Interviewer: A proline near the target's N terminus lies in the middle of this site, beside a histidine. The target is archaeal ribonuclease P protein component 1, and the binder is a nanobody, numbered sequentially.

Target sequence: MITPHNILRHELIGLKVEIVSSPNKSLVGIKGRVVDETRNMLFIETEKKVVKIPKALAVFLFHLDNCKVKVDGRLLIGRPEERLKKKIKPLYPY

Starting nanobody: QVQLQESGGGLVQPGGSLRLSCAASGTSSDYYFEGWYRQAPGKERELVASIATGLVEMYAESVEGRFTISRDNVKNTLYLQMNSLKPEDTAMYYCRDEINGSWGQGTQVTVSS

Here is the predicted structure of the unmutated complex.
Amino acid sequence: MITPHNILRHELIGLKVEIVSSPNKSLVGIKGRVVDETRNMLFIETEKKVVKIPKALAVFLFHLDNCKVKVDGRLLIGRPEERLKKKIKPLYPY
Amino acid sequence: QVQLQESGGGLVQPGGSLRLSCAASGTSSDYYFEGWYRQAPGKERELVASIATGLVEMYAESVEGRFTISRDNVKNTLYLQMNSLKPEDTAMYYCRDEINGSWGQGTQVTVSS
Repeated sequence: MITPHNILRHELIGLKVEIVSSPNKSLVGIKGRVVDETRNMLFIETEKKVVKIPKALAVFLFHLDNCKVKVDGRLLIGRPEERLKKKIKPLYPY
Repeated sequence: QVQLQESGGGLVQPGGSLRLSCAASGTSSDYYFEGWYRQAPGKERELVASIATGLVEMYAESVEGRFTISRDNVKNTLYLQMNSLKPEDTAMYYCRDEINGSWGQGTQVTVSS
């Protein structure tokens, strides 16, 4: 289960996402499904094409089953395995 | 010892706004995981919104776009800004410190014409 604490360490591929804020206003409103990621980039498949989004340039809204999680993309820098190694101290039981 | 006190509830018309506050003592400004919950009569208590370290926010689908959770790390206070209120938002609202499992006493929100 994805929570505000564990999303920073969660694999993002497969999640529905929307960009809700960016210094580059042309990015706002881009939505789709995450199909790949690198250390610095998130790849989002929209209706028309796959777009490459620098993580640090966007605030992302992830659409989950019954909730939405809003994350500043600077917190998502790194590949999933790097984020898993970070000492993030959520109090959710494992 | 964590202590939580909610305030800001009241009676409001549909379409109106309220801002709930939860004053906390004994919590950390650098490491936190906190939420707002609500319970209507005869219903289970449900999560409305939560916020975690790094200002990562989560919202129930029913309130997303209308409610905003925030935290003032200097005052150690959790807020819930509730806009476009509906009668179905009527409930007792509670703040919770998820780290310690502590609850506040609750504040009543009533949305009625």

How do they meet?

Designer: Everything said here about structure and binding is computed, not measured. That proline, target P4, is covered by binder F33 in CDR1 and A52, V56 and M58 in CDR2, while binder Y31 and F33 lie against target H5. Binder E57, Y59 and E61 make backbone hydrogen bonds to target K70, K68 and N66, respectively. Each step is compared with the reference, the best design so far.

Interviewer: Is G54->L, in CDR2, a gain, a loss or neutral for binding?

Designer: A predicted loss. Glycine only grazes target L75, whereas leucine rests against it. That added contact doesn't explain the result, but the loop may need glycine's backbone freedom.

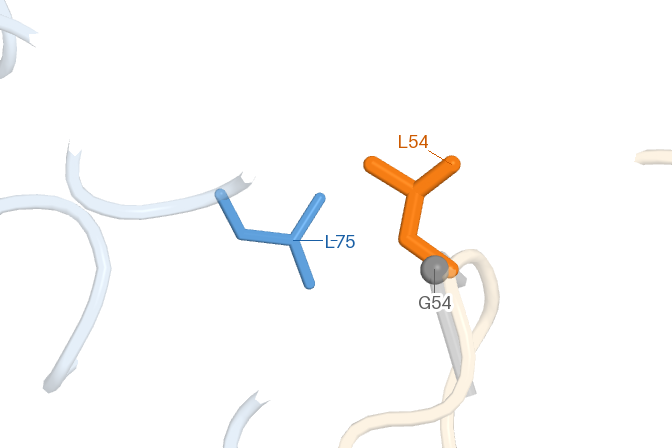
G54->L beside target L75, with the old side chain gray, the new one orange and target residues blue. Only one of the repeated predictions is pictured each time, with dashes for its possible hydrogen bonds; a bond that most other predictions lack is treated as absent in the text.

Interviewer: I'm worried E34->M/A52->L might wreck binding. Should I be?

Designer: Yes, binding is predicted to worsen, and no reliable pose emerges. Binder E34, in CDR1, has no lasting target contact, while A52 fits against target P4 and H5. Leucine could crowd that spot, though this step cannot separate the substitutions.

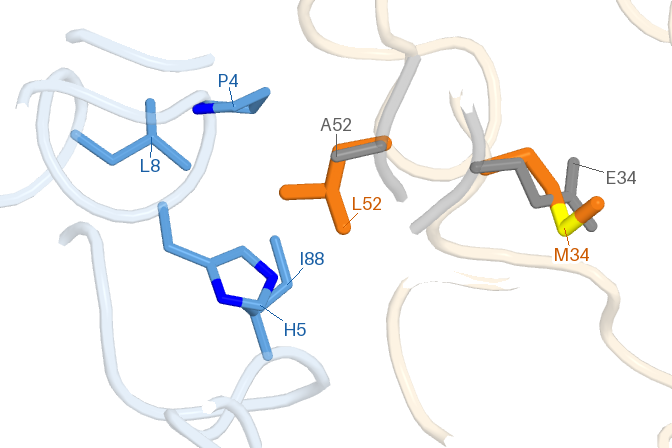
E34->M/A52->L with target P4, H5, L8 and I88.

Interviewer: Does A52->L alone weaken binding?

Designer: In the prediction it does, again leaving the pose uncertain. Alanine's methyl group seems to suit the space beside target P4 and H5 better than a bulky branch.

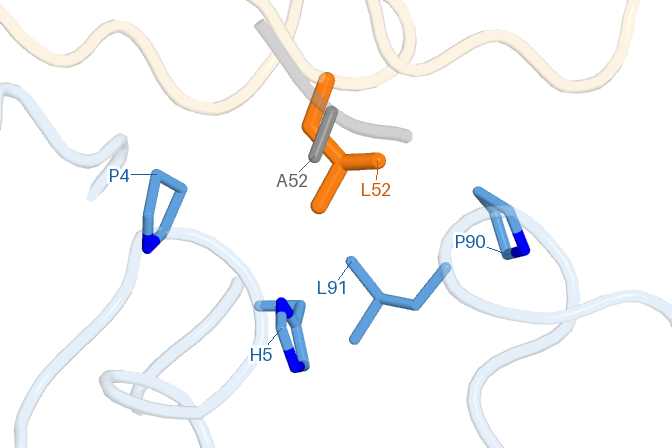
A52->L with target P4, H5, P90 and L91.

Interviewer: How would you label F33->I/G54->L?

Designer: A large predicted loss, with no dependable pose. The binder gives up the aromatic ring covering target P4 and H5. G54->L costs less by itself, which suggests that losing the ring adds to the damage.

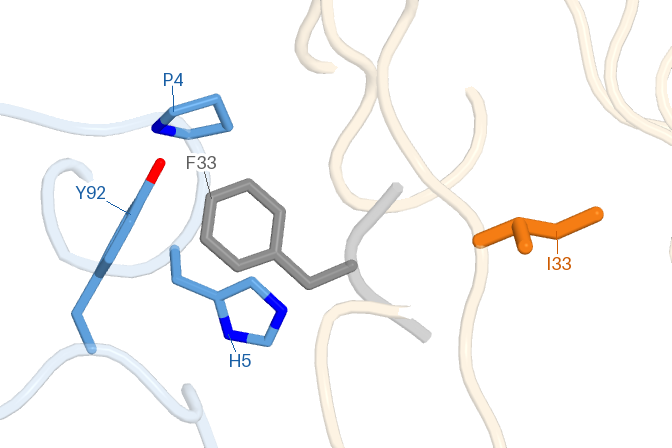
F33->I, laid onto the reference pose, with target P4, H5 and Y92.

Interviewer: Should I worry about L55->D/V56->I in CDR2?

Designer: No, it should enhance binding, according to the model. Binder position 55 only brushes target K70 either way. Valine at 56 touches target P4 and L8, and isoleucine extends that to I7, V71 and L75. Filling this hydrophobic patch plausibly helps, although neither substitution is isolated. Both enter the reference.

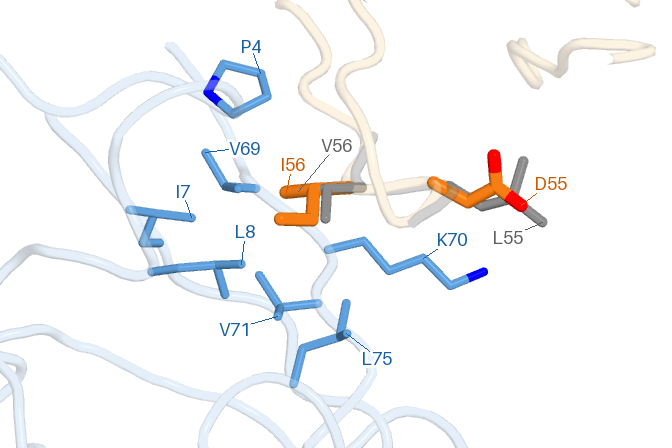
L55->D/V56->I with target P4, I7, L8, K70, V71 and L75.

Interviewer: Does M58->I/Y59->N weaken binding?

Designer: Yes, severely in the prediction, and the pose becomes unreliable. In the reference, binder M58 lies across target T3, P4, C67 and V69, and Y59 pairs its backbone with target K68. Isoleucine's early branch may fit poorly, or asparagine, which favors strands less than tyrosine, may loosen the pairing.

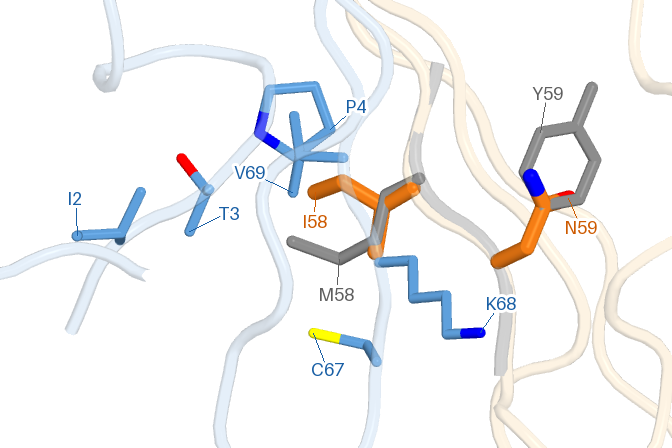
M58->I/Y59->N, laid onto the reference pose, with target T3, P4, C67, K68 and V69.

Interviewer: Gain, loss or neutral for T53->S in CDR2?

Designer: Predicted to be about neutral. Threonine leans on target I88, and serine, a methyl group smaller, keeps no consistent contact. That touch appears dispensable, though the reference retains threonine.

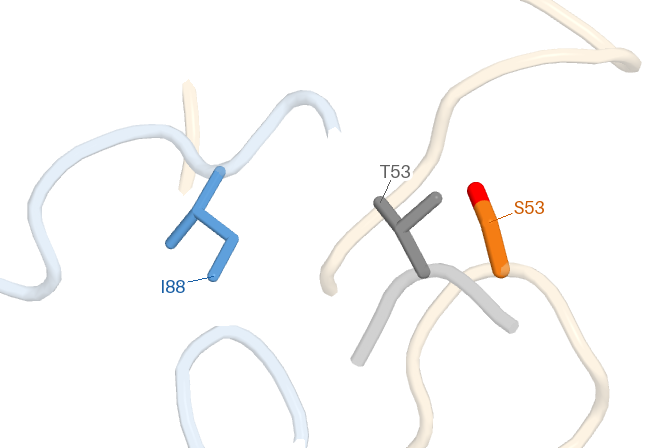
T53->S beside target I88.

Interviewer: Is A52->L/G54->L cause for concern on this reference?

Designer: Yes, binding is predicted to worsen. Binder residue 52 trades target P4 for L91, and leucine at 54 meets target L75. Binder E57 gains a salt bridge to target K70, but binder F33 and I56 lose target P4, and T53 loses target I88. The added bulk seems to push the binder off the proline.

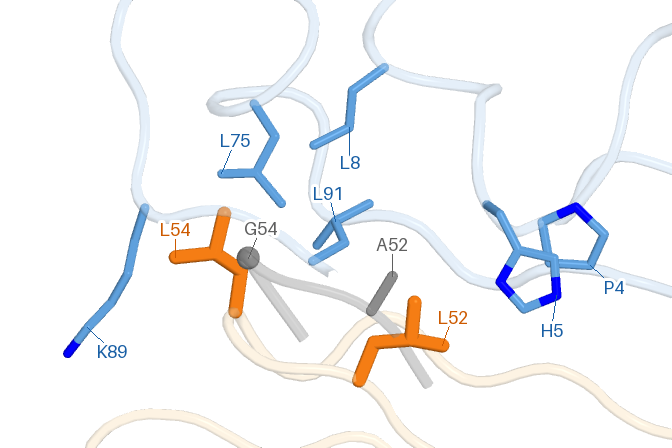
A52->L/G54->L with target P4, H5, L75 and L91.

Interviewer: Does F33->T weaken binding?

Designer: It is predicted to. Phenylalanine covers target P4 and H5, while threonine scarcely reaches H5. Binder E61 newly rests on target K68, apparently too little to compensate. Aromatic faces pack well on proline and histidine rings, something a small polar side chain cannot imitate.

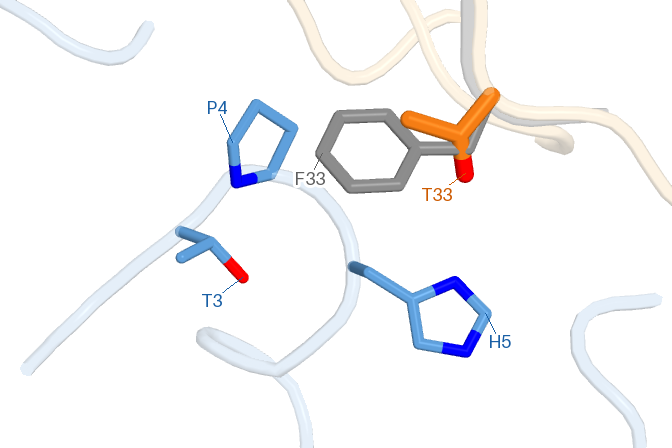
F33->T with target T3, P4 and H5.

Interviewer: Which label fits M58->L?

Designer: A predicted gain, so it joins the reference. Leucine keeps methionine's contacts with target T3, P4, C67 and V69 and adds I2. Binder F33 swaps target H5 for T3, while binder T53 leaves target I88 and gains a hydrogen bond to H5 involving backbone. The less flexible leucine may seat more snugly here.

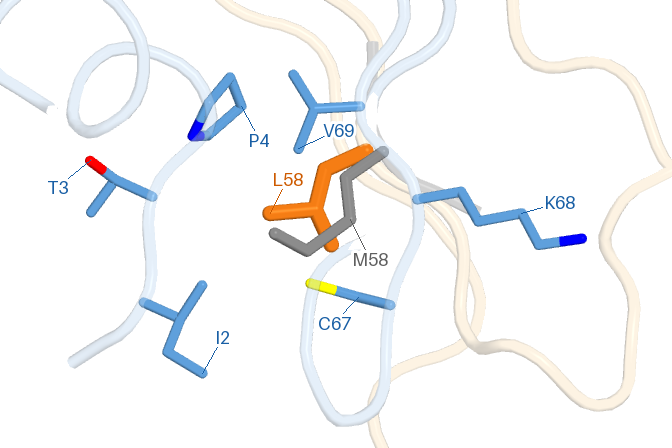
M58->L with target I2, T3, P4, C67 and V69.

Interviewer: Might E34->M/L58->M harm binding?

Designer: Yes, the model expects weaker binding. Binder position 34 stays clear of the target, while 58 lets go of target I2 and T3. The pose shifts: binder F33 returns from target T3 to H5, I56 picks up target I7, and T53 loses its hydrogen bond. Undoing the leucine could account for this, but E34->M may contribute.

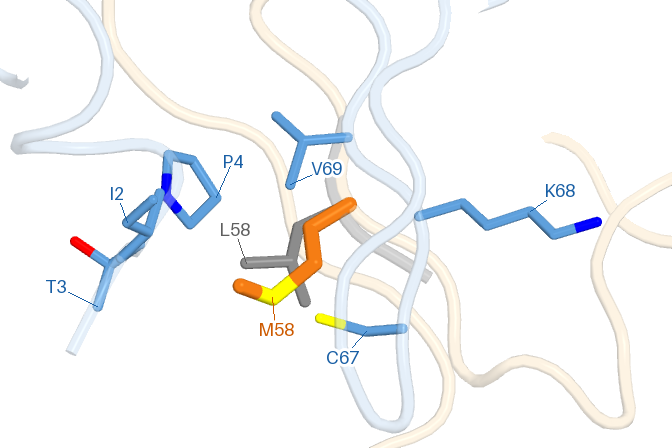
L58->M with target I2, T3, P4, C67 and V69.

Interviewer: Does G54->L weaken binding now that L58 is present?

Designer: Yes, it is again predicted to. Leucine reaches target L75 and L91, and binder F33, I56 and E64 gain target H5, I7 and L61, respectively. However, F33 loses target T3, A52 loses target H5, and T53's hydrogen bond disappears. As before, the loop seems better off with glycine despite leucine's extra contact.

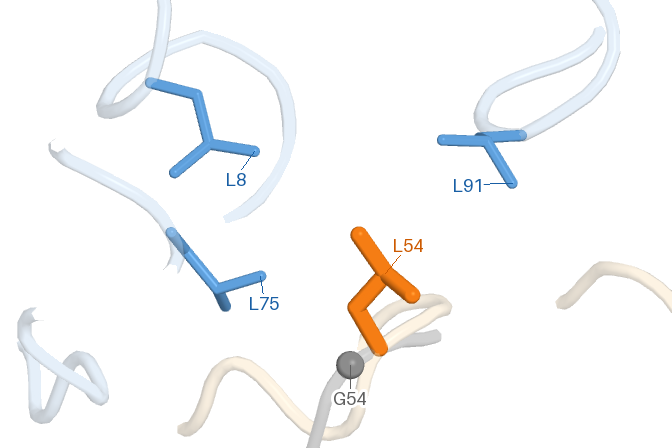
G54->L with target L8, L75 and L91.

Interviewer: And F33->I on its own: gain, loss or neutral?

Designer: A large predicted loss, with no trustworthy pose. In this reference, the binder's phenylalanine spans target T3, P4 and L91. Isoleucine is also hydrophobic, so together with the threonine result this suggests that the ring's size and flat shape matter.

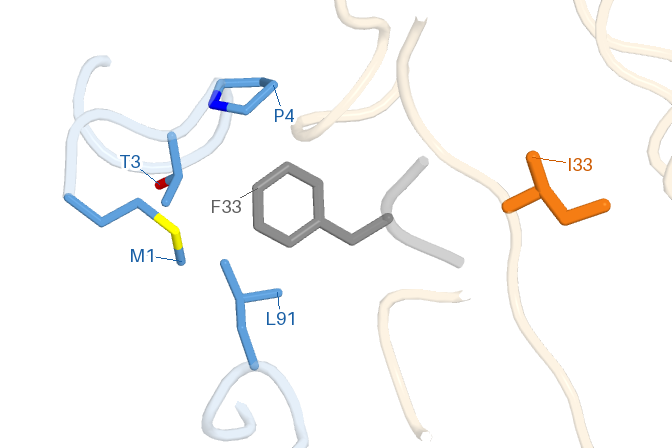
F33->I, laid onto the reference pose, with target M1, T3, P4 and L91.

Interviewer: I'm uneasy about D55->S/I99->F. Should I be?

Designer: No, binding is predicted to improve, and this becomes the reference. Binder position 55 still only skims target K70. In CDR3, I99 touches target Y92, whereas F99 settles on H5. Binder Y31 and F33 also regain that histidine, and I56 regains target I7, though T53's hydrogen bond goes and L58 releases target I2 and T3. Aromatic rings gathering around H5 may explain the gain, but the serine could share the credit.

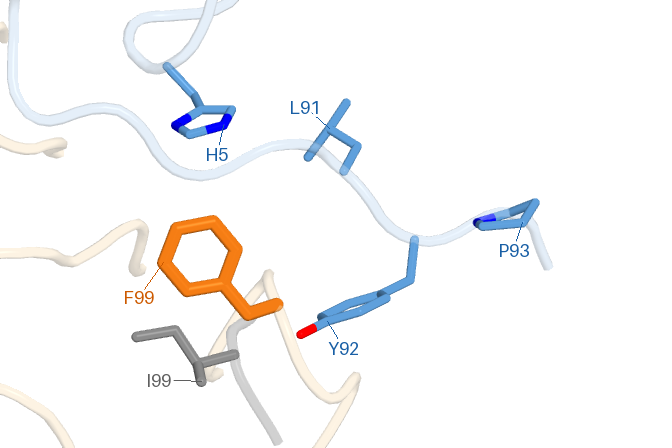
I99->F with target H5, L91, Y92 and P93.

Interviewer: Does L58->M weaken binding here?

Designer: No, predicted binding looks much the same, and leucine stays. Both side chains touch target P4, C67 and V69, though binder S50 loses P4. Leucine's earlier advantage may have depended on reaching target I2, which it no longer does.

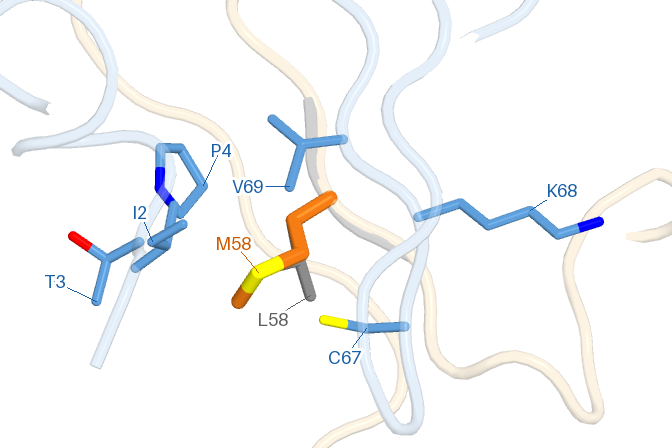
L58->M with target I2, T3, P4, C67 and V69.

Interviewer: What label does D30->I/S55->Y get?

Designer: A large predicted loss, without a credible pose. Binder D30, in CDR1, has no stable target contact, and S55 is only at the edge of target K70, so the contacts don't explain it. Replacing small polar residues with bulkier ones might disturb either loop.

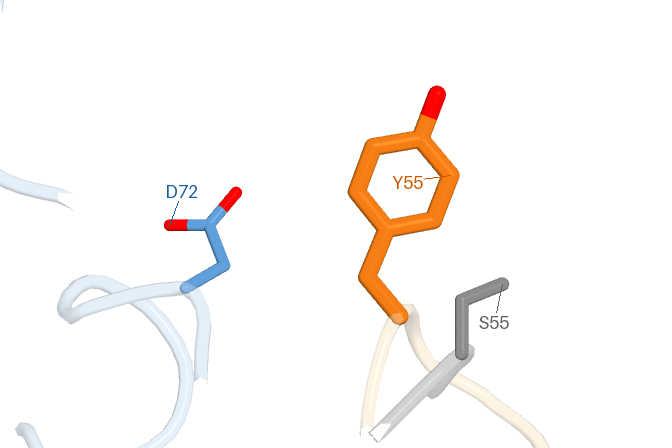
S55->Y beside target D72.

Interviewer: Should G54->Y/L58->D worry me?

Designer: Yes, binding is predicted to worsen sharply, and no pose is convincing. Aspartate would put a charge where binder L58 meets the nonpolar surface of target P4, C67 and V69. Tyrosine replaces the glycine near target L75, where leucine already fares poorly. Either could be responsible.

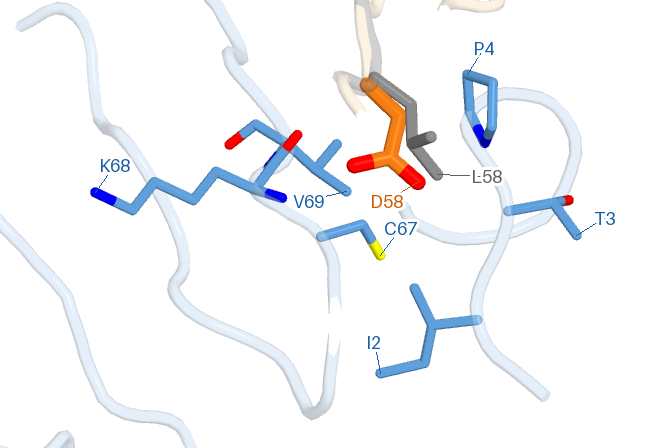
L58->D, laid onto the reference pose, with target P4, C67, K68 and V69.

Interviewer: Which design comes out best overall?

Designer: The one carrying L55->S/V56->I/M58->L/I99->F relative to the start. Its predicted binding is far better than the starting design's, and its interface is modelled with confidence.

Final nanobody: QVQLQESGGGLVQPGGSLRLSCAASGTSSDYYFEGWYRQAPGKERELVASIATGSIELYAESVEGRFTISRDNVKNTLYLQMNSLKPEDTAMYYCRDEFNGSWGQGTQVTVSS

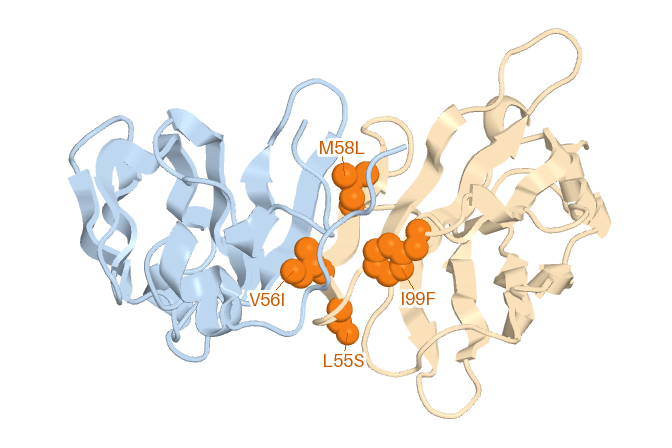
The final complex, with the target pale blue, the binder pale orange and the side chains that differ from the start as orange spheres.

Interviewer: So what does this target want from a binder?

Designer: The predictions favor close, largely aromatic cover for target P4 and H5: phenylalanine at binder 33 and a small alanine at 52, joined in the best design by Y31 and F99. They favor nonpolar side chains alongside, with isoleucine at 56 reaching target I7, L8, V71 and L75, and leucine, or in some settings methionine, at 58 against target C67 and V69.

The best model also retains the backbone bonds from binder 57, 59 and 61, and salt bridges from binder E61 and E64 to target K68, though their separate worth is untested. The predictions argue against leucine at binder 52 or 54 and against replacing the ring at 33 with isoleucine or threonine. Less certainly, since these come in pairs, they discourage tyrosine at 55 and a charge at 58.